Side-chain substitutions in a minibinder for a MoaD/ThiS family protein

The target was a MoaD/ThiS family protein from unclassified Chloroflexota.

Target sequence: MIFHMTKEDVVHLTVEFTGIAKDIAGQKEILIEMASEDTYHHVVSRLAELYPNLVNILIAPDKKNFLSSNLFIINDEMTEPIFIMDKHPRDGDRLTLLSVMTGG

Starting binder sequence: MRKLVQDSNYPNGSSLRVYEENNKFTSEVKTKKKVQVIDLPIKKEPNSIPKFGFVEYRDKIYVFAFDLTKKIVYIFGPGKFVEIKL

In silico complex, binder last:
Amino acid sequence: MIFHMTKEDVVHLTVEFTGIAKDIAGQKEILIEMASEDTYHHVVSRLAELYPNLVNILIAPDKKNFLSSNLFIINDEMTEPIFIMDKHPRDGDRLTLLSVMTGG
Amino acid sequence: MRKLVQDSNYPNGSSLRVYEENNKFTSEVKTKKKVQVIDLPIKKEPNSIPKFGFVEYRDKIYVFAFDLTKKIVYIFGPGKFVEIKL
């Protein structure tokens, strides 16, 4: 049977959690749907909504940005980190949330 | 003459030490399973010392160098060197 998702330009993303984010989320990954016009800021906001306990640990209080050295990489490529958060994720991408251990 | 430019210890017991020698950087990452030395072929600038970090992902160690003055991130890993302008 048949129903249609009649949404314009839906983007399907897999978000993988690592380290403390995985412990807080309670799962390895989640499938989410975003609008095609959504940016990585919107993805962060969606994660803050779904996992409020990430806020103030990995996600900034504004719920739009990561704190410090937390970032996404795309499709398991460490050389493809996302630093420009106004860009748009692409349908089918796998985003992995990494926490870089920095000093200071 | 090797100069220590960063010495960081983390709650999980890991550590990152970064040395400067001959205007180049070398990192030593120590985890509970291994110690890995990684040459960082970035040229030292007089007015810019990056902040260094590392991540272990799928059993590989990657060292990040964040130079916010130049707005560049360098990533070093197994057989890889990437320079990303912010």

All structures and binding outcomes here were predicted by computation, and none was measured.

The first candidate put threonine in place of the binder's Val55, which lay against target Met78 and Leu98, and methionine in place of Phe64, which met target Met78 and Val100. It was a poorer predicted binder than the parent sequence, the best design so far. Thr55 hydrogen-bonded to the target's Ser99 backbone, and both new residues touched Val100, but neither reached Met78. The polar bond probably did not repay that lost hydrophobic contact.

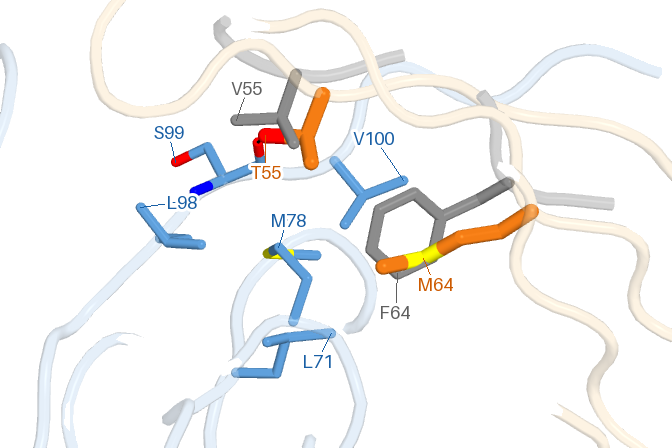
Thr55 and Met64 near Met78, Leu98, Ser99 and Val100, with old side chains gray, new ones orange and target residues blue. These views use one predicted model apiece and draw its polar contacts as dashes; the text counts only contacts that most of the models share.

Next came threonine in place of Gly53, which grazed the target's Val100 to Thr102, and isoleucine in place of Val55, beside target Leu98. Predicted binding fell sharply, and no reliable complex emerged. Both substitutions added bulk to the same binder strand and may have crowded the target.

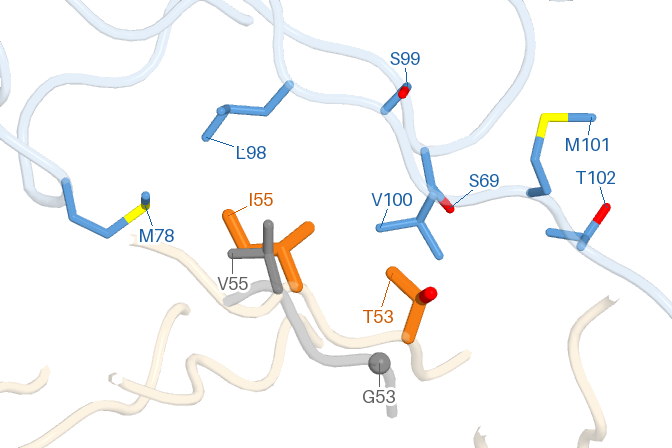
Thr53 and Ile55 with target Met78 and Leu98 through Thr102.

The binder's Phe54 shared backbone hydrogen bonding with target Met101, while Tyr57 hydrogen-bonded to target Glu16 and Asp76 and covered Ile73, Met78, Thr96 and Leu98. Histidine in place of Phe54 and glutamate in place of Tyr57 made a far poorer predicted binder. Its placement was uncertain, but glutamate plausibly suited neither the hydrophobic patch nor its acidic rim.

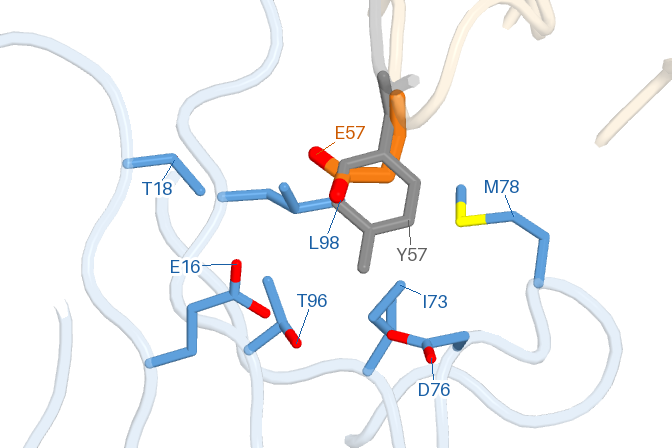
Glutamate in place of Tyr57, with target Glu16, Ile73, Asp76, Met78 and Leu98.

Another candidate had aspartate in place of Arg58, the salt-bridge partner of target Asp76, and valine in place of Ile75, which rested on target Pro81. The pair was predicted to diminish binding. Asp58 made no stable contact and Val75 only skimmed the surface, so charge reversal and a shorter side chain may both have cost something.

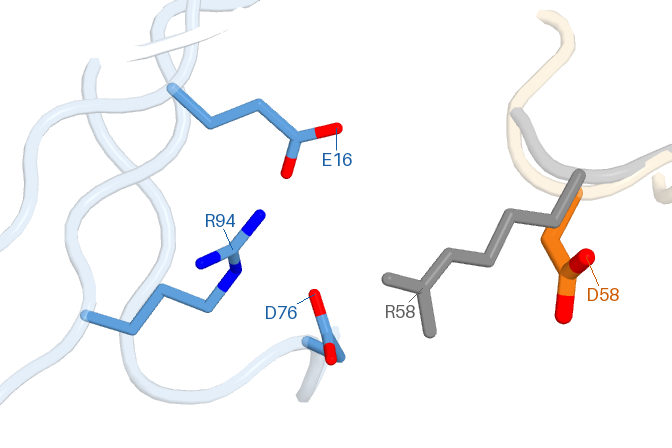
Aspartate in place of Arg58, with target Glu16, Asp76 and Arg94.

Isoleucine in place of Phe66, a neighbor of target Val100, came with methionine in place of Ile84, which touched target Pro81 and Phe83. This candidate was a poorer predicted binder. Met84 kept those partners, but Ile66 apparently lacked the ring's reach, and the binder's Val55 slipped off target Met78.

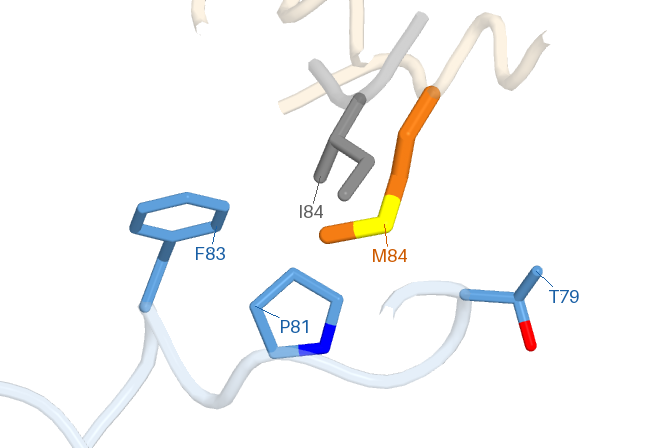
Methionine in place of Ile84, with target Thr79, Pro81 and Phe83.

The binder's Tyr62 and Ile75 lay on target Met78 and Pro81, respectively. Glutamate in place of Tyr62 and threonine in place of Ile75 were predicted to diminish binding greatly. No dependable bound arrangement was found, perhaps because polar groups now faced a largely nonpolar surface.

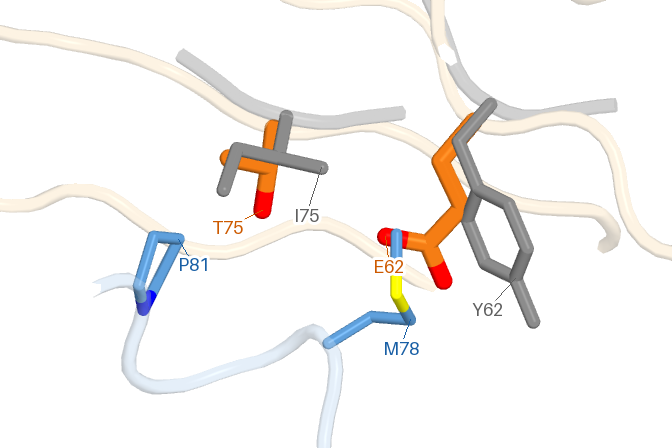
Glu62 and Thr75 with target Met78 and Pro81.

Tyr10 of the binder touched target Met101 and Thr102 and hydrogen-bonded to their backbone, while Leu86 met target Phe83. With isoleucine in place of Tyr10 and glutamine in place of Leu86, predicted binding was essentially unchanged. Ile10 still touched Met101, and Gln86 only brushed Phe83. A new hydrogen bond from binder Ser8 to the Thr102 backbone may have offset the losses.

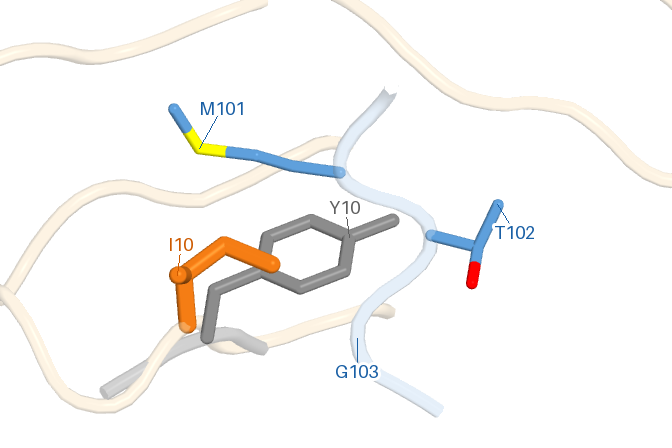
Isoleucine in place of Tyr10, with target Met101, Thr102 and Gly103.

The following candidate carried threonine in place of Ser8, which hovered near target Gly103 and Gly104, and valine in place of Leu86, beside target Phe83. It was a comparable predicted binder. Thr8 settled against Gly103 and Val86 retained Phe83, suggesting tolerance for modest changes in size at these edges.

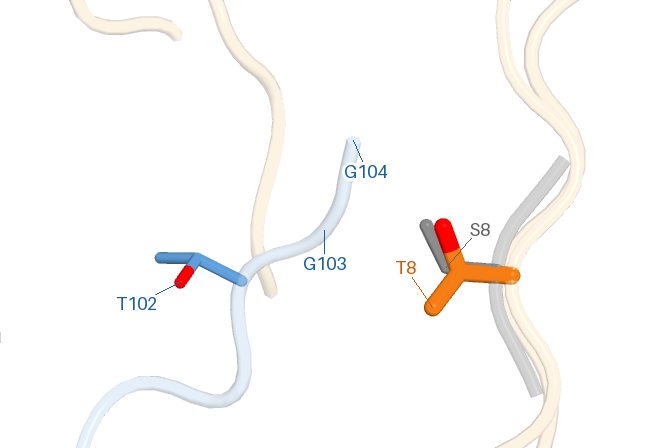
Threonine in place of Ser8, with target Thr102, Gly103 and Gly104.

Serine in place of Gly53, close to target Met101, was paired with phenylalanine in place of Tyr57, whose hydroxyl bonded to target Glu16 and Asp76. The result was a poorer predicted binder. Ser53 pressed against target Met101 and Thr102. Phe57 kept the hydrophobic contacts without the hydrogen bonds, and binder Arg58 gained a salt bridge to Glu16. Either the missing hydroxyl or crowding at position 53 could have been responsible.

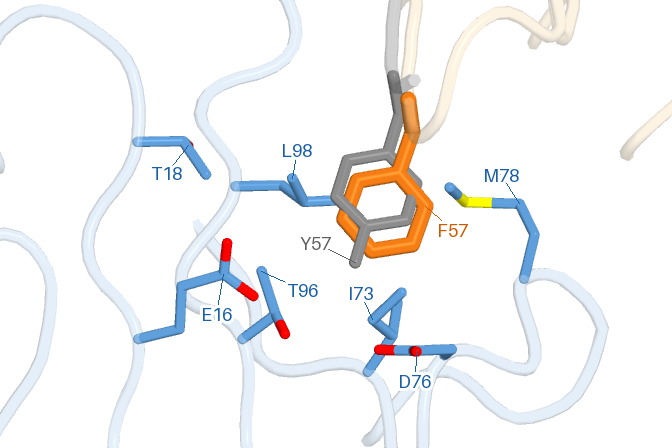
Phenylalanine in place of Tyr57, with target Glu16, Ile73, Asp76, Met78 and Leu98.

Valine in place of Tyr10, at target Met101 and Thr102, accompanied lysine in place of Arg58, at target Asp76. Predicted binding held about level. Val10 stayed on Met101, binder Ser8 again bonded to the Thr102 backbone, and Lys58 preserved the salt bridge. Positive charge seemed to matter more than which side chain supplied it.

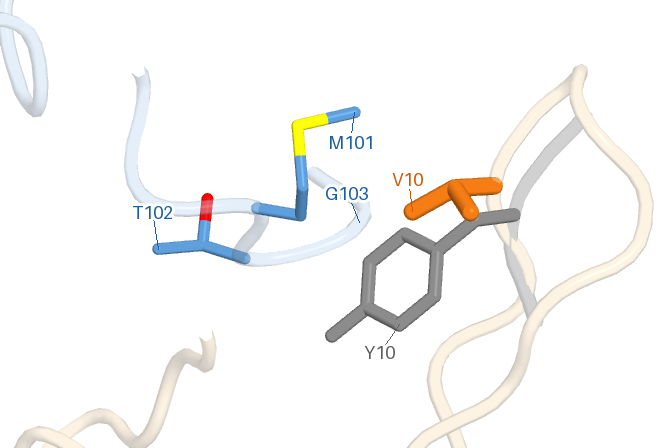
Valine in place of Tyr10, with target Met101, Thr102 and Gly103.

Then leucine in place of Arg58, the partner of target Asp76, was combined with histidine in place of Phe66, next to target Val100. Together they were predicted to diminish binding. Leu58 touched Asp76 but could not pair with its charge, His66 found no lasting contact, and binder Tyr10 lost its bond to the target's Met101 backbone. Any of these losses could have contributed.

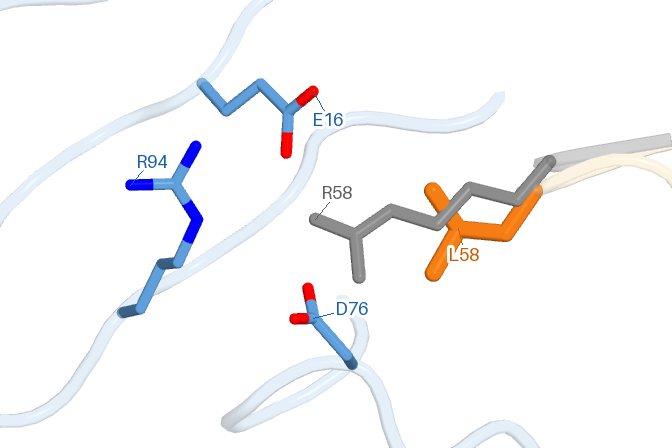
Leucine in place of Arg58, with target Glu16, Asp76 and Arg94.

Alanine in place of Val55, which met target Met78 and Leu98, was tried with phenylalanine in place of Tyr57, the hydrogen-bond partner of target Glu16 and Asp76. This candidate was a better predicted binder and became the parent sequence. Ala55 nestled against Leu98 and Val100, Phe57 covered the hydrophobic patch, and binder Arg58 again bridged to Glu16, although binder Phe64 left Met78. A smaller residue at 55 may have let the strand seat more comfortably. Since Phe57 had fared worse alongside Ser53, its effect could not be read apart from its companion.

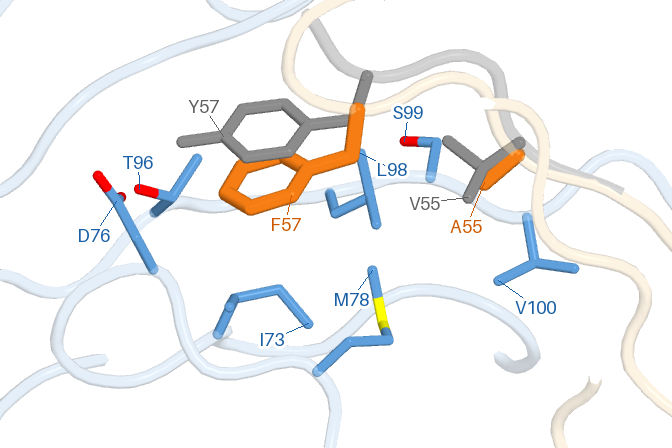
Ala55 and Phe57 with target Ile73, Asp76, Met78, Leu98 and Val100.

On this parent sequence, aspartate in place of Tyr10, at target Met101 and Thr102, joined leucine in place of Phe52, whose backbone hydrogen-bonded to target Gly103. A poorer predicted binder resulted. Asp10 touched only Met101, and Leu52 lost the backbone bond. Because isoleucine and valine had been tolerated at 10, the new charge or the change at 52 was a likelier cause than the loss of tyrosine itself.

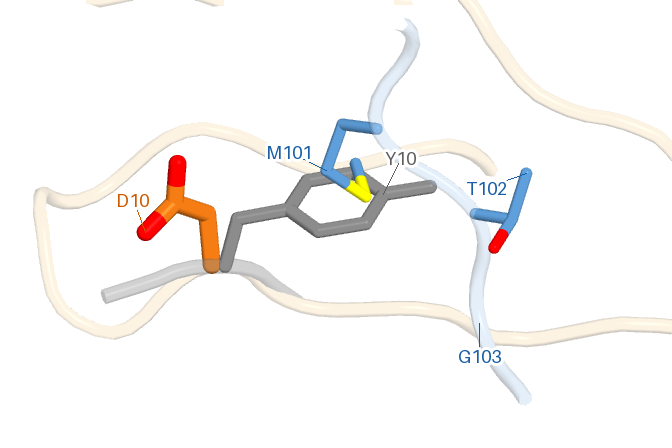
Aspartate in place of Tyr10, with target Met101, Thr102 and Gly103.

Threonine in place of Gly53, near target Val100 to Thr102, returned with leucine in place of Ile75, on target Pro81. These substitutions were predicted to diminish binding. Thr53 touched Val100 and bonded to the Met101 backbone, while Leu75 shifted to target Met78. However, binder Tyr10 and Lys51 lost hydrogen bonds to the target's C-terminal backbone, which a side chain at 53 may have displaced.

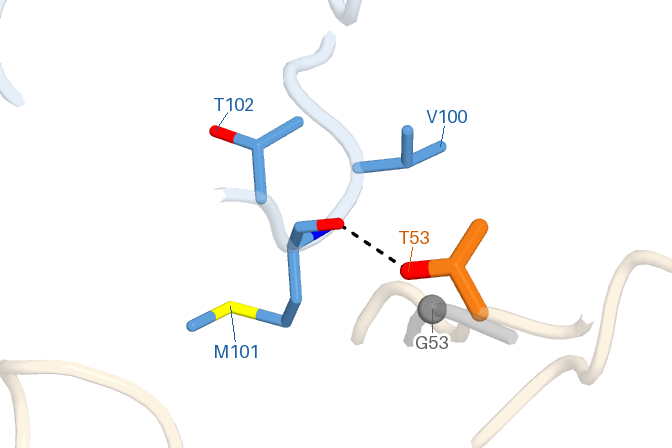
Threonine in place of Gly53, with target Val100, Met101 and Thr102.

The binder's Lys80 and Val82 both touched target Thr79. Leucine in place of each was predicted to boost binding, and this candidate became the parent sequence. Leu80 reached target Met78, Leu82 spanned Thr79 and Pro81, and binder Phe64 regained Met78. Fuller hydrophobic cover of this loop probably outweighed the lost bond between binder Lys51 and target Gly104.

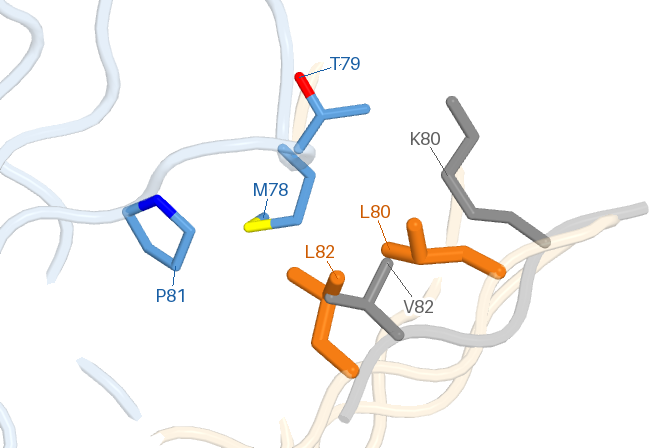
Leu80 and Leu82 with target Met78, Thr79 and Pro81.

A further candidate had aspartate in place of Val73, which touched target Phe83, and arginine in place of Leu82, on target Thr79 and Pro81. It was a poorer predicted binder. Asp73 held no consistent contact, Arg82 merely grazed Thr79, and binder Phe64 lost target Met78 and Phe83. The charges likely disrupted the hydrophobic cluster.

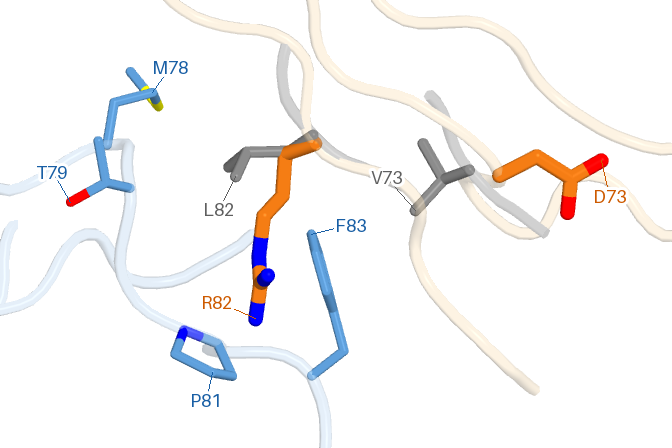
Asp73 and Arg82 with target Met78, Thr79, Pro81 and Phe83.

The best design overall carried Ala55, Phe57, Leu80 and Leu82. It was a far better predicted binder than the starting design, with a confidently modelled interface.

Final binder sequence: MRKLVQDSNYPNGSSLRVYEENNKFTSEVKTKKKVQVIDLPIKKEPNSIPKFGFAEFRDKIYVFAFDLTKKIVYIFGPGLFLEIKL

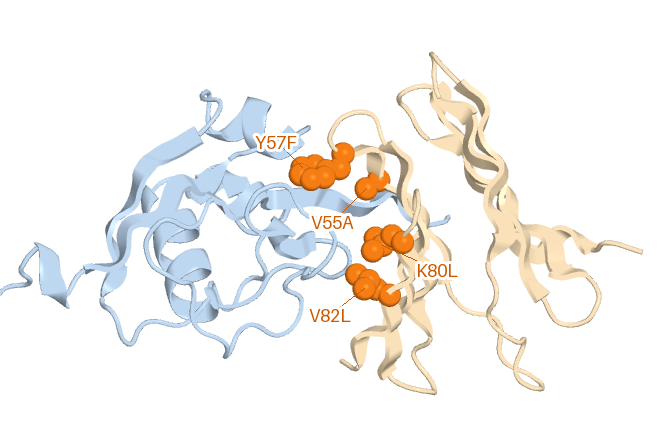
The final complex, with the target pale blue, the binder pale orange and side chains that differ from the start as orange spheres.

The predictions favored a binder strand lying close along the target's Leu98 to Gly103, with backbone hydrogen bonding from Phe54 to target Met101, glycine at binder position 53 and alanine at 55. They also favored an aromatic ring at 57 over target Ile73, Met78 and Leu98, and a positive side chain at 58 facing target Asp76 and Glu16. The target's Met78 to Phe83 loop was best served by hydrophobic residues at binder positions 62, 64, 73, 75, 80, 82 and 84, while positions 8, 10 and 86 allowed more variety.

Substitutions were always paired, so individual effects remained inferences. With that limit, the predictions argued against added bulk at 53, acidic residues at 57 or 58, replacing Phe66, and charges facing the hydrophobic loop.